Designing a minibinder against a Providencia tetratricopeptide repeat protein

The target is a tetratricopeptide repeat protein from Providencia, possibly just one domain of it. The site is a largely helical surface toward its C-terminal end.

Target sequence: MEENDANEALNWALKSAEQGCAKSQFVTGLLYYDINGPEPNWFKAFEWIEKSANNGLPHAQAMLGFMYQHGQAVAQNKIKAKQLYEAAIEQQNEDGYNYLGKMYESGDGIPIDKQKAQLLFAQEKIARVLTIINNNNYPCQQNEISH

The starting minibinder has 71 residues: MRRRLTPEEREELKRRGREAFREFYRENLPLFRKLAEAIKGSDDPRAAGELAMELFEGVFDVIYGIVYEED

Here is the predicted structure of the unmutated complex.
């Protein structure tokens, strides 16, 4: 019953993702990423998250950066991770600010800069409110334009 | 109370905090503009505005904390 519902969710997400909806591509990637999901597979997660990021979805760009930062289904590349976080930040994405802030806070692949980390966390707080307000009424986000 | 600031020191920290926040606002003007537009266009602009104000208190605390730590 719960297993059948999870399998149906994956099948529906796949149908929409195959038609180019960047949010559905991201959701499909998350379903494959989840170790408790219906079909856990980090390589499929990476493929769908990359497609979503290439379609401009900022949450997918941040998640792709996270996968590069930690070498998940791809060789670790912290330079690429930073670039992807910066792309998400160009769209005011809260996860981009958070992940880049943490890189500066700990010096993960870049020199420690705790003041810059704190400024990024302040920007994250504002961006999170923006995301909450924008997501209340938009199931497949208008800012996410499939081609 | 571990450390007591003179009135002059407290006023200087307040002045530096206000300046730091003005600079932060200026440097992030596109983000603040997008937030204002989102509040105006939301289904409930008053509730969205109240949420934004609550989170701005956290932003002030971060910016002022940076100024205090520089001392």
């Amino acid at each position: 019953m719960e297993e059948n519902d999870a399998n149906e969710a994956l099948n529906w997400a796949l149908k929409s993702a195959e038609q180019g909806c960047a949010k559905s591509q991201f959701v499909t990637g998350l379903l494959y990423y989840d170790i408790n999901g219906p079909e856990p597979n980090w390589f499929k997660a990476f493929e769908w998250i990359e497609k979503s990021a290439n379609n401009g979805l900022p949450h997918a760009q941040a998640m792709l950066g996270f996968m590069y930062q930690h070498g998940q289904a791809v060789a670790q590349n912290k330079i690429k991770a930073k670039q992807l976080y910066e792309a998400a930040i160009e769209q005011q994405n809260e996860d981009g600010y958070n992940y880049l802030g943490k890189m500066y806070e700990s010096g993960d692949g870049i020199p420690i800069d705790k003041q810059k980390a704190q400024l990024l966390f302040a920007q994250e707080k504002i961006a999170r409110v923006l995301t909450i307000i924008n997501n209340n009424n938009y199931p497949c986000q208008q800012n996410e334009i499939s081609h | 109370m571990r450390r007591r600031l003179t009135p002059e020191e407290r006023e200087e920290l307040k002045r530096r905090g206000r300046e730091a926040f003005r600079e932060f606002y200026r440097e992030n003007l596109p983000l603040f503009r997008k937030l204002a537009e989102a509040i105006k266009g939301s289904d409930d602009p008053r509730a969205a505005g109240e949420l934004a104000m609550e989170l701005f208190e956290g932003v002030f605390d971060v910016i002022y904390g940076i100024v205090y730590e520089e001392d």

The target's site runs along a helix from Gln115 to Asn134, with Gln92 and Tyr97 nearby. All mutations are in the binder, whose two main helices are joined by a loop. The structures and binding effects here are computed, not measured, and may be mistaken. The starting design has no reliable placement on the target, so its contacts are unknown.

1. E70Y exchanges an acidic residue at the end of the second helix for an aromatic one. Predicted binding is essentially unchanged. The binder still lacks a dependable position, and the starting design remains the reference.

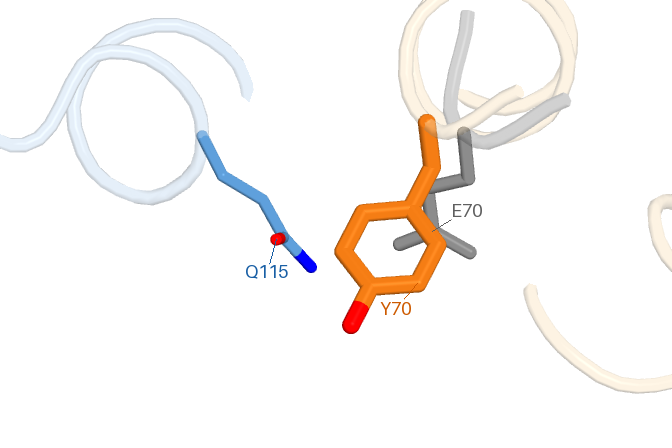
E70Y near the target's Gln115, with the old side chain in gray, the new one in orange and target residues in blue. These views use one predicted model apiece and draw its polar contacts as dashes; a bond that most other predictions lack is treated as absent in the text.

2. A38E replaces a methyl group in the first helix with a longer, charged side chain. The predicted effect is negative. A carboxylate is costly to bury, which may matter here, but there is no trustworthy pose to confirm it.

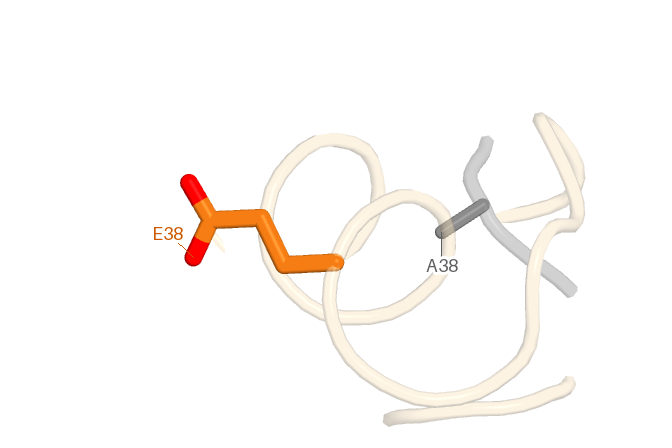
A38E, with the old binder laid onto the new pose and no target residue close enough to draw.

3. F24Y adds a hydroxyl to an aromatic ring in the first helix. The mutant comes out behind in the prediction. Its placement is uncertain, though one possibility is that the hydroxyl finds no hydrogen-bond partner.

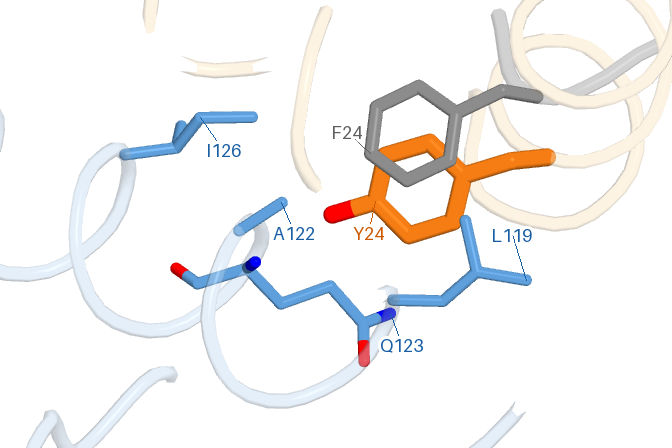
F24Y with the target's Leu119, Ala122, Gln123 and Ile126.

4. I66F puts a flat ring in place of a branched aliphatic side chain late in the second helix. This is predicted to diminish binding, and the pose stays unresolved. Both residues are hydrophobic, so size or shape is the likelier cause.

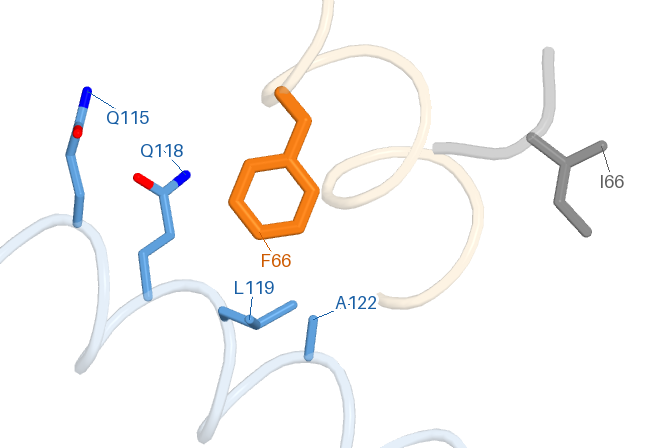
I66F, with the old binder laid onto the new pose, beside the target's Gln115, Gln118, Leu119 and Ala122.

5. L31N turns a hydrophobic residue of the first helix into a polar amide. Predicted binding is reduced. No contacts can be assigned, but asparagine offers less nonpolar surface and is a poorer helix former, and either could contribute.

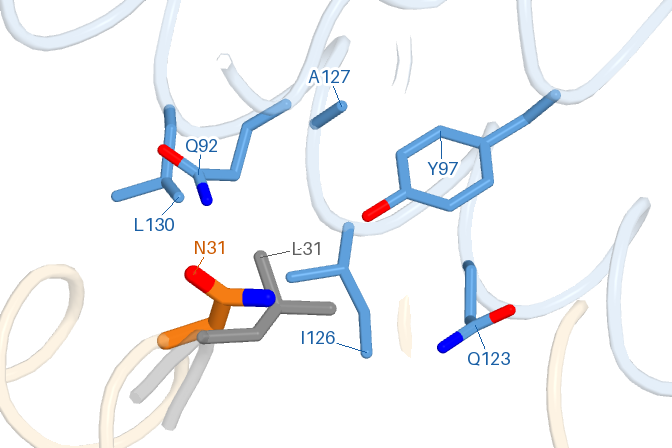
L31N with the target's Gln92, Tyr97, Gln123, Ile126, Ala127 and Leu130.

6. F24L removes the ring at position 24 while keeping the side chain hydrophobic. The predicted effect is negative, again without a settled pose. Hydrophobicity alone seems not to be enough here.

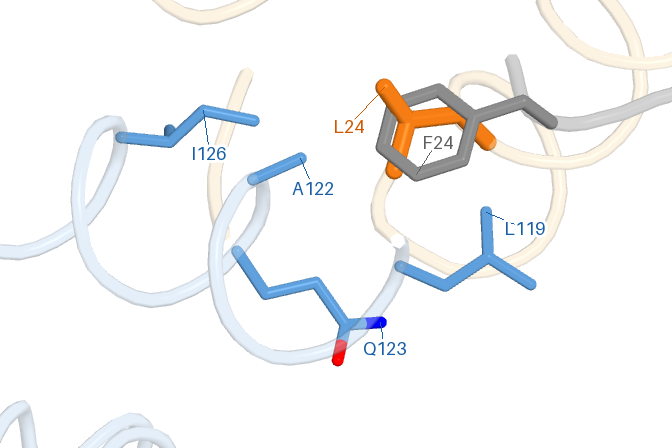
F24L with the target's Leu119, Ala122, Gln123 and Ile126.

7. F24S makes the same position small and polar. It comes out behind the starting design in the prediction, and its placement is also unreliable. Taken with tyrosine and leucine, this suggests a preference for a large, wholly nonpolar ring.

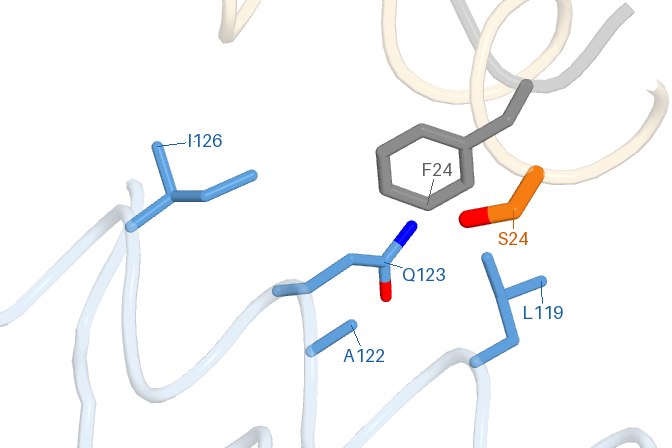
F24S with the target's Leu119, Ala122, Gln123 and Ile126.

8. F56Y adds a hydroxyl to a phenylalanine in the second helix. Predicted binding stays about the same. Since the binder has no clear position either way, this says little about whether an interface would accept the hydroxyl.

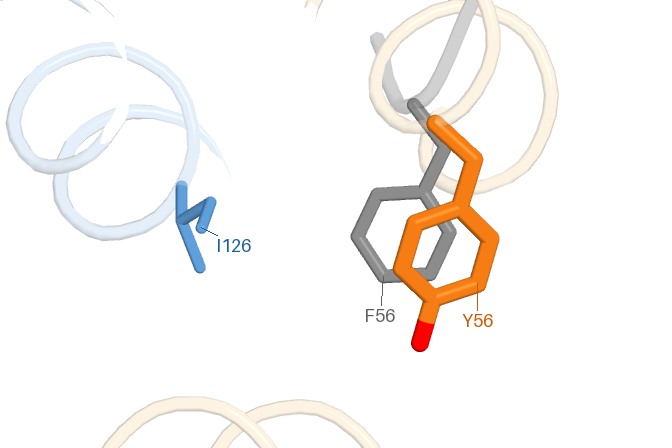
F56Y with the target's Ile126.

9. L35Y swaps a leucine in the first helix for a bulkier ring with a polar tip. The mutation is predicted to diminish binding. The pose remains too uncertain to show why.

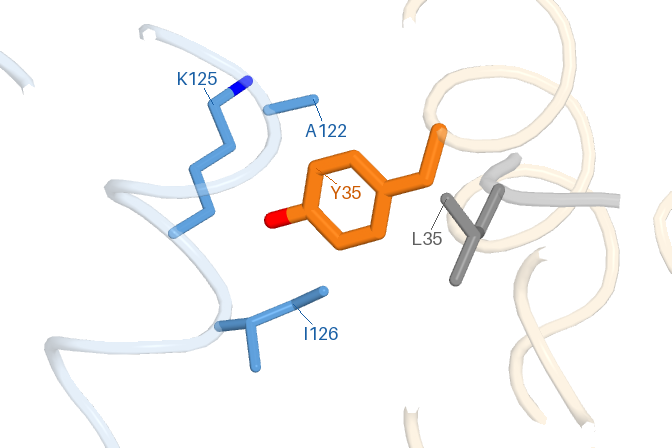
L35Y, with the old binder laid onto the new pose, beside the target's Ala122, Lys125 and Ile126.

10. L35M is a gentler change, to an unbranched, flexible hydrophobic chain. Here too the predicted effect is negative, with no firm placement. Leucine's compact, branched shape may fit better than either replacement. The starting design is still the best design so far.

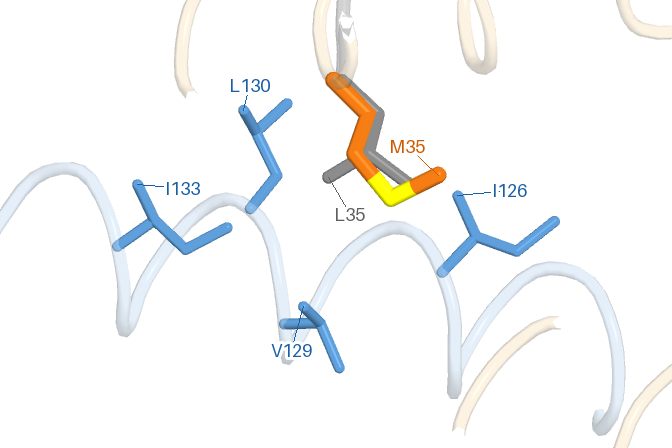
L35M with the target's Ile126, Val129, Leu130 and Ile133.

11. D43P removes a charge and restricts the backbone in the loop between the helices. The prediction shows no real change in binding. Stiffening this spot does not settle the binder on the target, and the mutation is not kept.

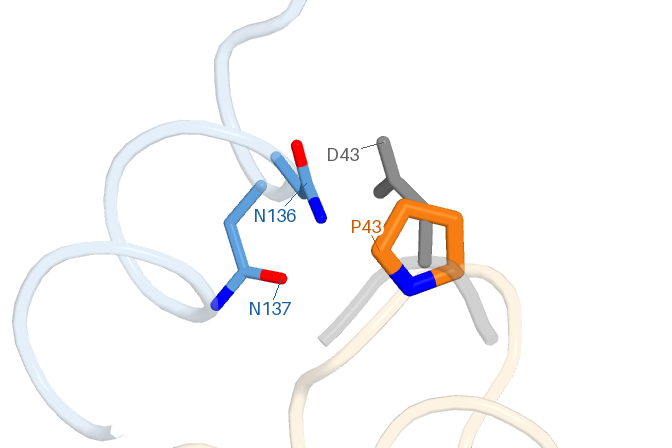
D43P with the target's Asn136 and Asn137.

12. L55M changes a leucine in the second helix, whose contacts are unknown, to methionine. Predicted binding is greatly improved. The binder now has a credible pose, with Met55 resting against the target's Lys125 and Val129. A flexible chain can plausibly bend around the lysine's hydrocarbon stem and the valine, where leucine's branch may obstruct docking. This becomes the best design so far.

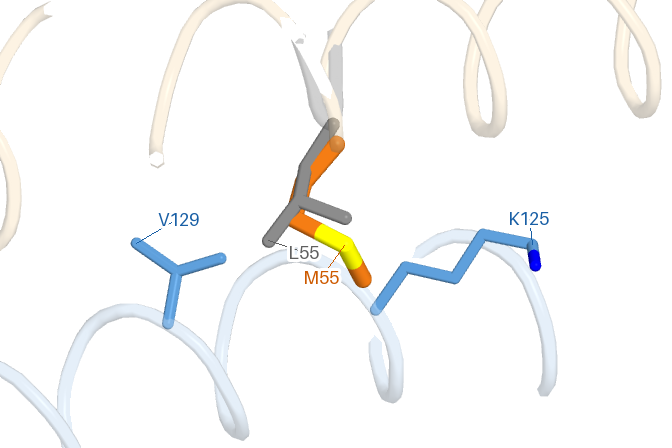
L55M with the target's Lys125 and Val129.

13. V59A, made on the L55M design, shortens a second-helix valine that touches the target's Lys125 and Ile126. The predicted effect is strongly negative. The binder loses its defined position, suggesting that valine's two methyl groups supply packing that alanine cannot reach.

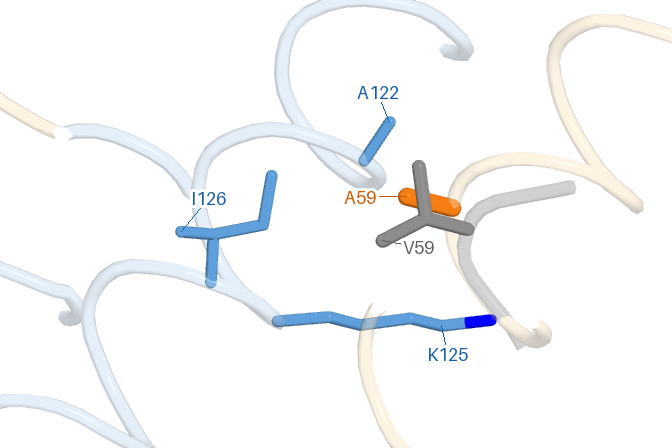
V59A with the target's Ala122, Lys125 and Ile126.

14. V62I, also made on the L55M design, adds one carbon to a second-helix valine lying against the target's Gln118 and Ala122. The mutant comes out ahead in the prediction. Ile62 keeps both contacts and also reaches the target's Phe121 and Lys125, probably filling spare room with nonpolar surface. L55M/V62I is now the best design so far.

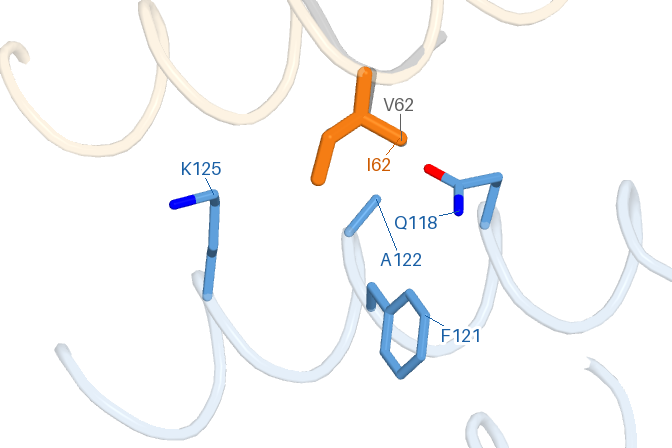
V62I with the target's Gln118, Phe121, Ala122 and Lys125.

15. M55A cuts back the methionine, which in the best design so far meets the target's Lys125, Ile126 and Val129. This is predicted to boost binding. Ala55 touches only Lys125, but contacts shift elsewhere. The binder's Leu31, Leu35 and Phe56 gain the target's Ala127, Val129 and Ile126, respectively. Meanwhile, the binder's Phe24 leaves Ile126, and its Leu51 leaves Val129 and Ile132. A small residue probably lets the helices seat differently. That would fit the whole series at position 55: leucine gets in the way, methionine can bend aside, and alanine leaves the most room. L55A/V62I is carried forward.

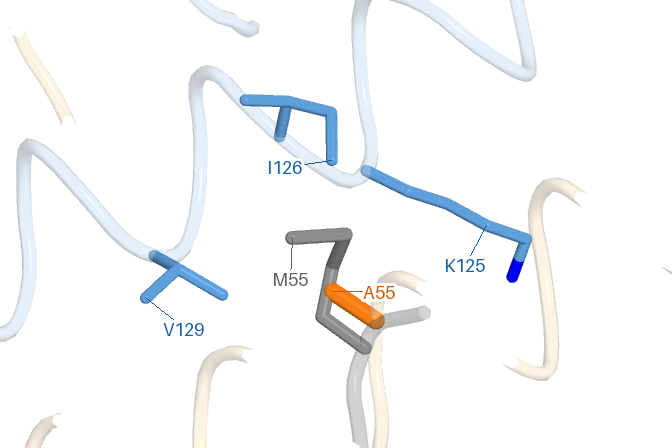
M55A with the target's Lys125, Ile126 and Val129.

16. V59A is now made on L55A/V62I, where the valine contacts the target's Ala122 and Ile126. The mutant falls far behind in the prediction, and no reliable pose survives. The same result in two backgrounds points to Val59 as an anchor, with Ile126 its partner in both.

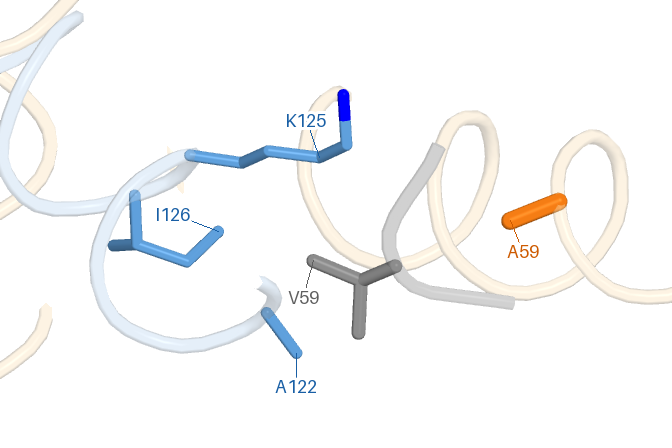
V59A, laid onto the earlier design's pose, with the target's Ala122, Lys125 and Ile126.

17. I66P puts proline in place of an isoleucine that sits against the target's Gln115, Gln118 and Leu119. Predicted binding is sharply reduced, and the placement becomes uncertain. Proline offers less reach and lacks the backbone NH that a helix needs, so lost packing and a distorted helix may both contribute.

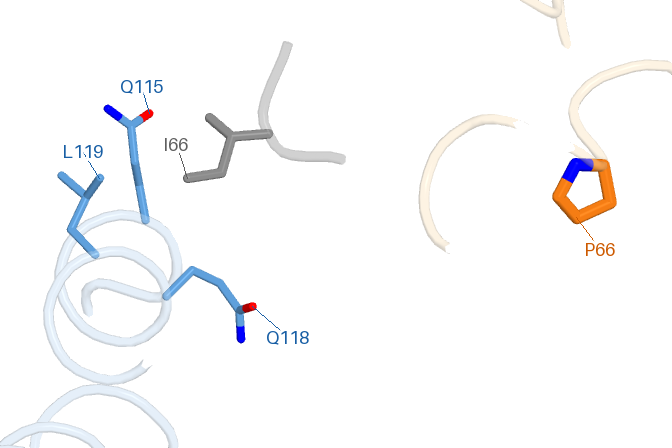
I66P, laid onto the earlier design's pose, with the target's Gln115, Gln118 and Leu119.

18. M53R introduces a positive charge at a second-helix position that has no consistent contact with the target. Predicted binding is about unchanged. Arg53 finds no lasting partner either, presumably because it lies outside the interface. L55A/V62I remains the best design so far.

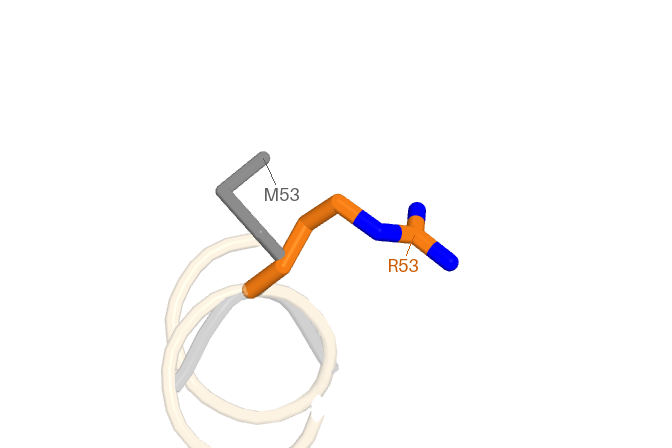
M53R, with no target residue close enough to draw.

19. G58Y places a large ring where a second-helix glycine just grazes the target's Lys125. The mutation is predicted to diminish binding severely. The binder no longer has a well-defined pose, most likely because tyrosine crowds a spot where the two helices approach closely.

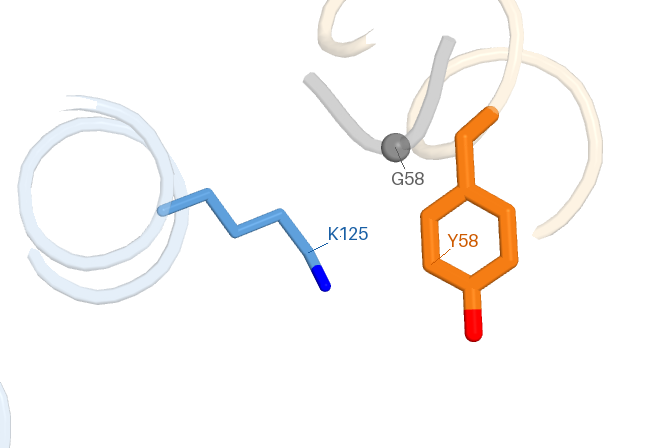
G58Y, laid onto the earlier design's pose, with the target's Lys125.

The best design overall is L55A/V62I, which is far ahead of the start in predicted binding and has a confidently modelled interface: MRRRLTPEEREELKRRGREAFREFYRENLPLFRKLAEAIKGSDDPRAAGELAMEAFEGVFDIIYGIVYEED

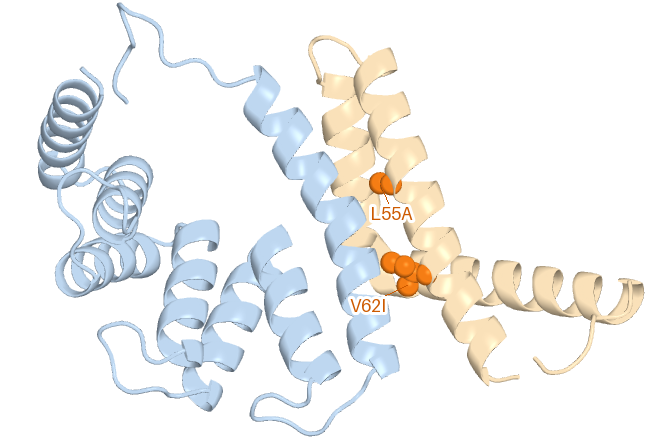
The final complex, with the target in pale blue, the binder in pale orange and the side chains that differ from the start as orange spheres.

The predictions favor two binder helices laid along the target's helix from Gln115 to Ile133, held mostly by nonpolar packing. The target's Ile126 is the hub, touched by the binder's Leu31, Phe32, Leu35, Phe56 and Val59.

On the binder's second helix, the favored pattern pairs branched hydrophobic residues with small ones. Val59 covers the target's Ala122 and Ile126, Ile62 spans Gln118, Phe121, Ala122 and Lys125, and Ile66 meets Gln115, Gln118 and Leu119. Beside the target's Lys125, the binder seems to need clearance, which Ala55 and Gly58 provide.

On the first helix, Phe24 lies against the target's Ala122 and Gln123, and Asn28 hydrogen-bonds to Gln123. Leu31 also reaches the target's Gln92, Gln123 and Ala127, Leu35 meets Val129, and Lys34 contacts Gln92 and Leu130. The binder's Ala38, along with Ala48 from the second helix, rests on Ile133. The predictions favor keeping phenylalanine at 24, leucine at 31 and 35, and alanine at 38, although these positions were varied only before a reliable pose existed, as was phenylalanine's unfavorable substitution at 66.

Above all, the predictions argue against shrinking Val59, placing a bulky residue at 58, putting proline at 66 or keeping leucine at 55. They favor a close fit, adding nonpolar bulk where there is room and trimming it where the helices meet.